# Designing a minibinder for bacteriohemerythrin from Desulfocapsaceae

Target sequence: MTELIWKQSYNTGIHEIDIQHRQLLDYVNQLDTARKLNSRTKVKNVIEGMADYTLSHFAFEEALMEQANYPFTGPHRHIHKTLIARVVTFSERFKAGEDIADEFHALLRRWLINHIQRDDAAYVKPVRAHLRAIEQEKASSMEKKDPSSWLSRVAKKFFGG

Starting binder: GLKDDIDRTYEKLKDFFADRGSPEFKKALKDQYEKIRRSPVKEYAPGLIKLFNIITDYAEKNDLFMKDDEIFEVLSDVLVLRGPVAIELKKLQ

Backbone model:
Amino acid sequence: MTELIWKQSYNTGIHEIDIQHRQLLDYVNQLDTARKLNSRTKVKNVIEGMADYTLSHFAFEEALMEQANYPFTGPHRHIHKTLIARVVTFSERFKAGEDIADEFHALLRRWLINHIQRDDAAYVKPVRAHLRAIEQEKASSMEKKDPSSWLSRVAKKFFGG
Amino acid sequence: GLKDDIDRTYEKLKDFFADRGSPEFKKALKDQYEKIRRSPVKEYAPGLIKLFNIITDYAEKNDLFMKDDEIFEVLSDVLVLRGPVAIELKKLQ
């Protein structure tokens, strides 16, 4: 069985991150479906959507880690950069006519689970602590608000999850 | 404990790089591991970051990120030590 089923152990407890991880898992399953159908058009569309979403997801995680002063932000960003390089290489091979869907799916399936359960799990405690501190400062401050702050919006959603 | 976790991680690094690492690189890994091992716990995080950077610099120079999917898990082995380090540091404060 190659389909990924969401497990409770994948949840970080950071609501926005858990939504984004579920979307990435859905992309991996869409690639699995597209490769089994032997549809180059479906594979192409999944690769393009996945690449865009992965870039946005990584940027969001990196910003969150930076705001929390997570000391391993640099190492984590490097892991993201190296996966992106692999995705770019697979996209180039695909555009050149190569049949890469099985190989790409196998990589992403293995990588995503390891990344969620190990790499991302490492930042959860310091990021959650920072989000709580933001909510506490906001609750104690009568006049100083930053309604445009993305971090304040993430902290609000954090308590929803 | 934490020192056992660090020792096990270093053994995994030794095994992975046994036929992939230059003598100079293997020495750099061993030297940084030993430096961490004799450091106070509060220095473990920056020491592990330097260990991580030694690995990634070598892997980029030698194209391991494109040649060997296991490299991602090797890096995860180092990165996950952050949690145990934070737990031990909190006990000392």

All structures and binding effects here are computed predictions, not experimental findings.

## Mutant 1

Q: Binder F52, in helix 3, rests on target P75 and I79, while D69, in helix 4, forms a salt bridge with target R86 and touches L107. How does F to Y at position 52, with D to Q at position 69, look for binding?

A: Very poor; predicted binding deteriorates sharply, and no reliable complex emerges. Tyrosine's hydroxyl may suit the nonpolar patch badly, but the two effects cannot be separated. The starting design remains the incumbent.

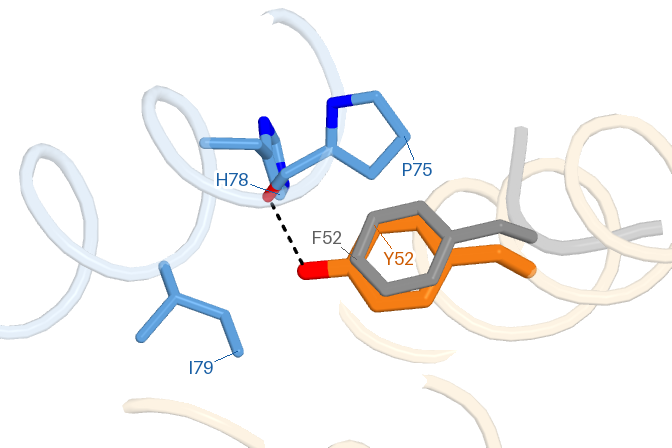
F to Y at binder position 52 near target P75, H78 and I79, with the old side chain gray, the new one orange and target residues blue. Here and below, any dashes link polar atoms that lie close in one sampled model; some don't hold up in repeat predictions, and the text doesn't count them.

## Mutant 2

Q: In helix 4, binder E73 forms a salt bridge with target R110 and lies against N114. Could you help me understand how E to D at position 73 affects recognition?

A: Predicted recognition suffers, and the binder's placement becomes uncertain. Aspartate keeps the charge but is one carbon shorter, so reach probably matters. E73 stays.

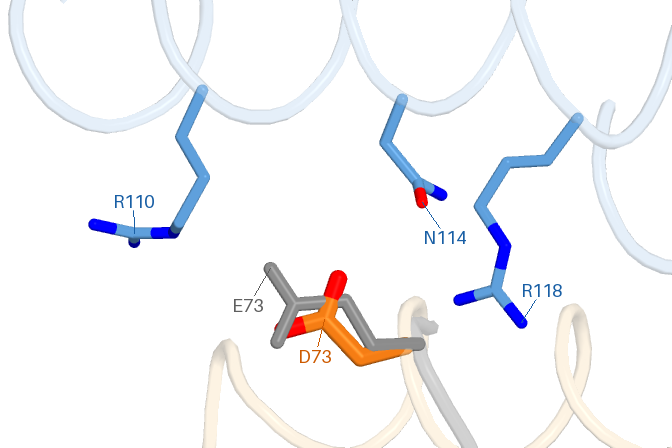
E to D at position 73, beside target R110, N114 and R118.

## Mutant 3

Q: On helix 4, binder S76 hydrogen-bonds to target N114 and D119, and both S76 and V80 touch target R118. Is S to I at position 76, with V to S at position 80, expected to increase affinity?

A: No; a large decrease is expected, with no dependable binding geometry. Isoleucine lacks serine's hydroxyl, and serine offers less nonpolar surface than valine. Either loss could be responsible, and neither change is kept.

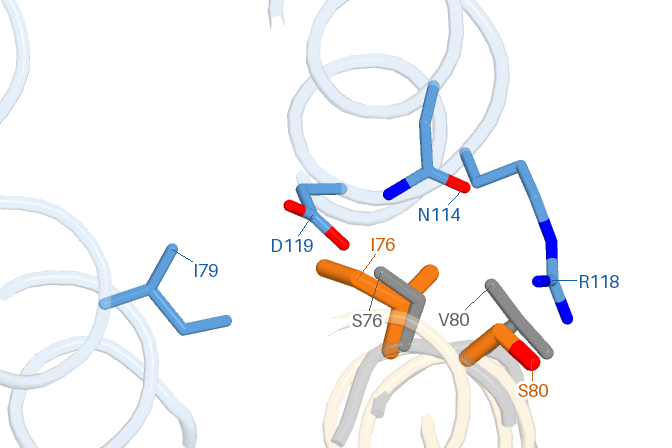
S to I at position 76 and V to S at position 80, overlaid on the earlier design's pose near target I79, N114, R118 and D119.

## Mutant 4

Q: Binder E60, in helix 3, hydrogen-bonds to target H78, as S76 does to target N114 and D119. Would E to D at position 60, with S to D at position 76, leave binding unaffected?

A: No, binding is predicted to drop, and the arrangement is unresolved. D60 may fall short of the histidine, or D76 may repel target D119. The incumbent stands.

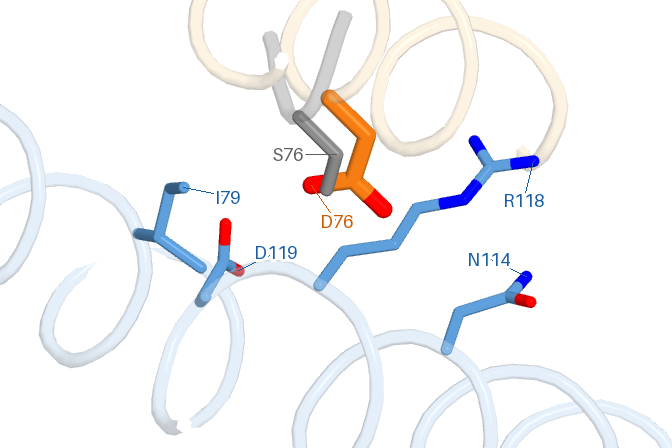
S to D at position 76, among target I79, N114, R118 and D119.

## Mutant 5

Q: Binder I49, in helix 3, nestles against target F72 and P75. How would you describe the impact of I to A at position 49?

A: Strongly negative, most likely: the model cannot place the binder with confidence. Alanine's lone methyl probably leaves a gap against the two nonpolar rings. I49 is retained.

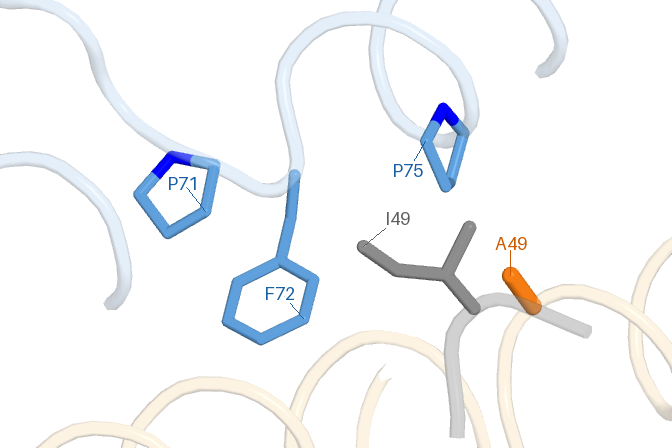
I to A at position 49, facing target P71, F72 and P75.

## Mutant 6

Q: Binder E60 makes a hydrogen bond to target H78. Does E to Y at position 60 reduce affinity?

A: Yes, predicted affinity falls steeply, without a credible docked structure. A bulky, neutral ring may be unable to reproduce glutamate's hydrogen bond. The change is discarded.

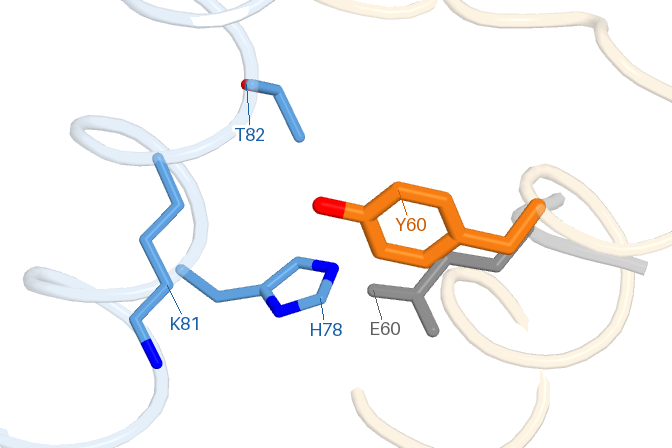
E to Y at position 60, near target H78, K81 and T82.

## Mutant 7

Q: Binder E73 pairs with target R110 and touches N114. How does E to A at position 73 look for binding?

A: Very poor; modelled binding deteriorates greatly, and the complex is ill-defined. Alanine gives up both charge and length and fares worse than aspartate, suggesting that both count. E73 stays.

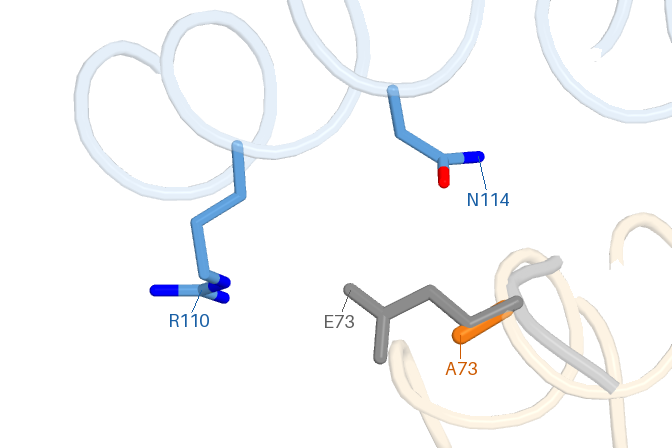
E to A at position 73, opposite target R110 and N114.

## Mutant 8

Q: Binder T56, in helix 3, touches target H78, and the binder's F72, in helix 4, sits against target T82, L83 and W111. What do T to N at position 56 and F to V at position 72 do to recognition?

A: Predicted recognition suffers badly, leaving no trustworthy pose. Valine may underfill the space the aromatic ring occupies, though the more polar N56 could also contribute. Both changes are dropped.

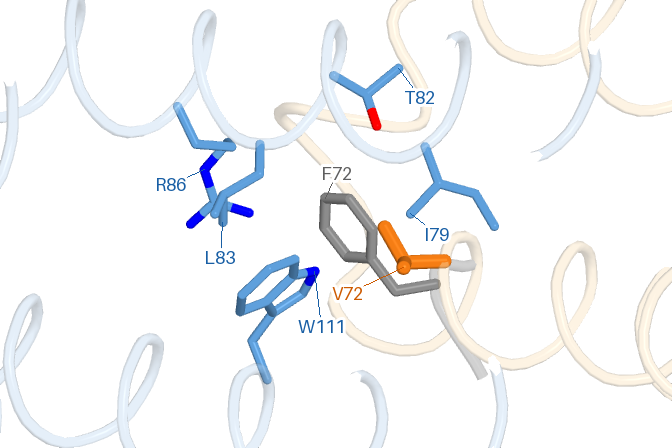
F to V at binder position 72, overlaid on the earlier design's pose near target I79, T82, L83, R86 and W111.

## Mutant 9

Q: Binder F52 covers target P75 and I79. Is F to L at position 52 expected to increase affinity?

A: No; a large decrease is expected, and the docking is uncertain. Leucine is also hydrophobic, so this patch seems to need phenylalanine's size and flat shape. The incumbent holds.

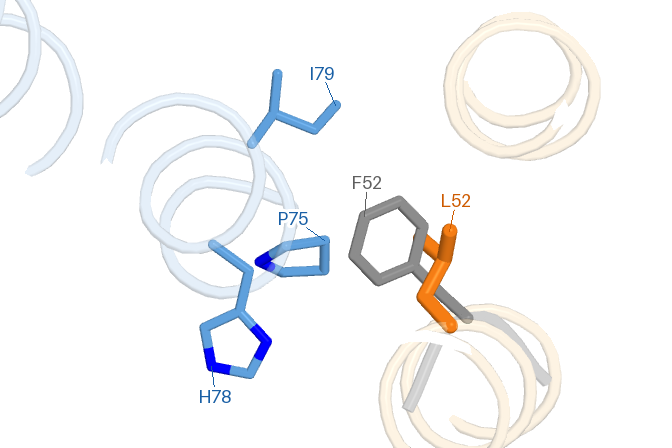
F to L at position 52, against target P75, H78 and I79.

## Mutant 10

Q: Binder E34, in helix 2, has no persistent target contact, while M66, in a loop, leans on target R86. Would E to K at position 34, with M to E at position 66, leave binding unaffected?

A: No, predicted binding rises greatly, making this the incumbent. E66 still lies against target R86 and adds a salt bridge to it, while K34 makes no lasting contact. The new charge pair is a plausible cause, but neither change is tested alone.

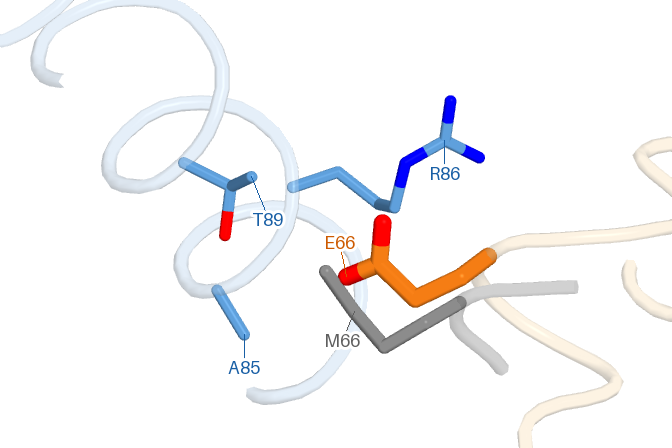
M to E at position 66, beside target A85, R86 and T89.

## Mutant 11

Q: In helix 4, binder E70 grazes target R110, and D77 forms a salt bridge with target R118. What is the impact of E to H at position 70, with D to F at position 77?

A: Strongly negative, most likely, with no convincing complex predicted. Phenylalanine may be too bulky beside target R118, although histidine's share is unknown. Neither change is adopted.

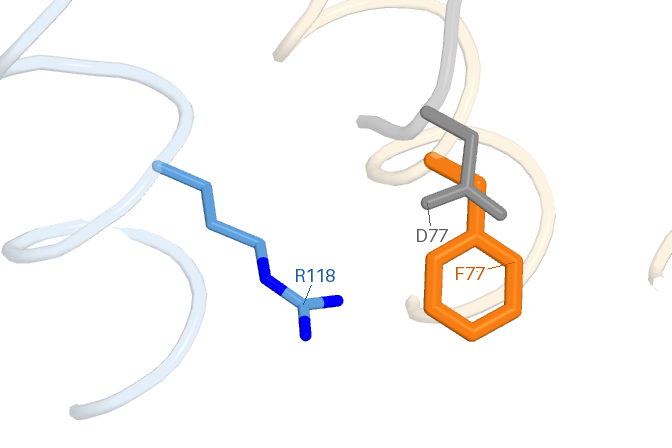
D to F at position 77, next to target R118.

## Mutant 12

Q: Binder L79, in helix 4, fits against target P75, H76 and D119. Does L to Y at position 79 reduce affinity?

A: Yes, computed affinity decreases markedly, and the binding mode is unclear. The larger, more rigid tyrosine probably crowds this spot. L79 remains.

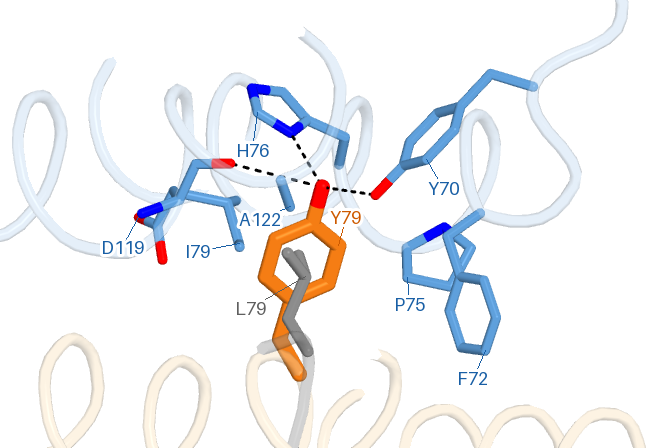
L to Y at binder position 79, surrounded by target Y70, F72, P75, H76, I79, D119 and A122.

## Mutant 13

Q: Binder R82, in helix 4, touches target Y70, P71, F72 and P126 and hydrogen-bonds to the backbone of A122. How does R to M at position 82 look for binding?

A: Promising: predicted binding improves, and this becomes the incumbent. M82 gives up the hydrogen bond and settles on target F72 and P75. Binder A45 and V85 now also meet target F72, and L79 reaches target I79. An uncharged, flexible chain seems to let this hydrophobic patch close more snugly.

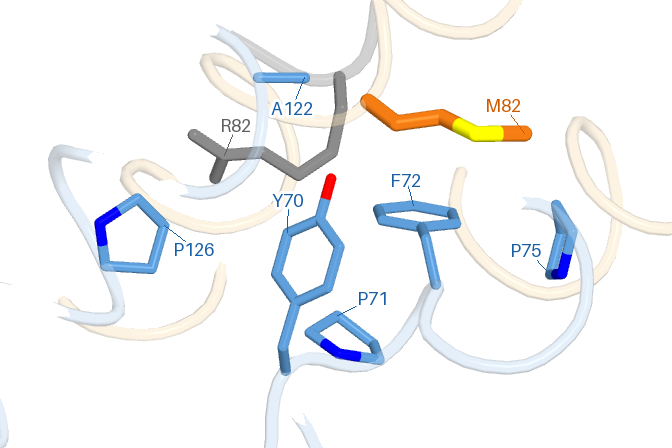
R to M at position 82, near target Y70, P71, F72, P75, A122 and P126.

## Mutant 14

Q: Binder D69 pairs with target R86 and touches L107, while D77 pairs with target R118. How do D to P at position 69 and D to A at position 77 affect recognition?

A: Predicted recognition looks essentially the same, so the incumbent stays. P69 only brushes target L107 and R110, and A77 scarcely reaches R118. Binder E66 also loses its salt bridge to target R86, and L79 its contact with target I79. The contacts do not explain this tolerance, which suggests these salt bridges are dispensable here and leaves mutant 10's explanation in doubt.

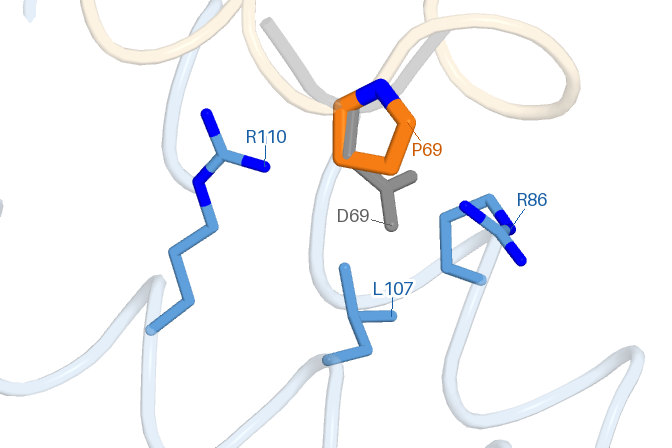
D to P at position 69, near target R86, L107 and R110.

## Mutant 15

Q: Binder E70 makes only glancing contact with target R110. Is E to W at position 70 expected to increase affinity?

A: No; little change is expected, and the incumbent is kept. W70 lies against target R110, but binder D69 loses its salt bridge to target R86. The effects may cancel, or both may be minor.

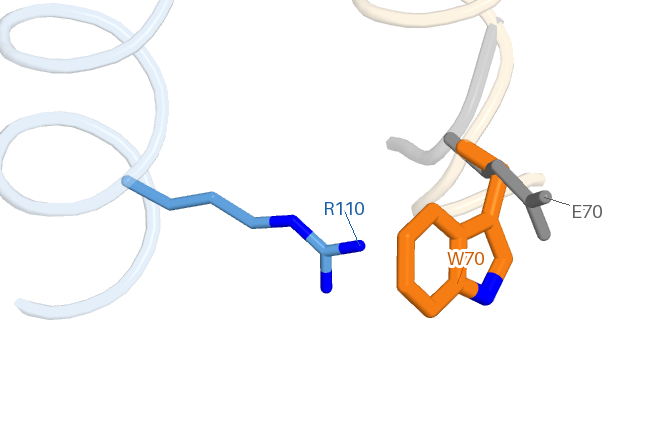
E to W at position 70, alongside target R110.

## What the target wants

The best design is mutant 13, which carries E to K at position 34, M to E at position 66 and R to M at position 82. It is predicted to bind far better than the start, with a confidently modelled interface.

Final binder: GLKDDIDRTYEKLKDFFADRGSPEFKKALKDQYKKIRRSPVKEYAPGLIKLFNIITDYAEKNDLFEKDDEIFEVLSDVLVLMGPVAIELKKLQ

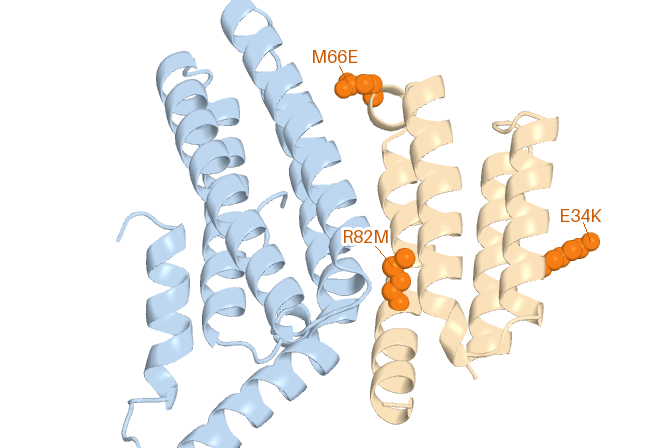
The final complex, with the target pale blue, the binder pale orange and side chains that differ from the start as orange spheres.

The predictions favor closely fitted hydrophobic side chains on helices 3 and 4. Around target F72, P75 and I79, that means binder I49, an aromatic F52, a medium-sized L79 and methionine rather than arginine at 82. The binder's F72, against target T82 and W111, also looks worth keeping, though it is changed only in a pair.

Among polar contacts, the predictions favor long glutamates: binder E73 for target R110 and E60 for target H78. Paired changes more tentatively support a small hydrogen-bonding S76 by target N114 and D119, and E66 near target R86 together with K34. Binder positions 69, 70 and 77 tolerate some substitutions, without predicted gain.

The changes to avoid, on these predictions, are shrinking binder I49 or F52, shortening or neutralizing E73, and placing tyrosine at 60 or 79.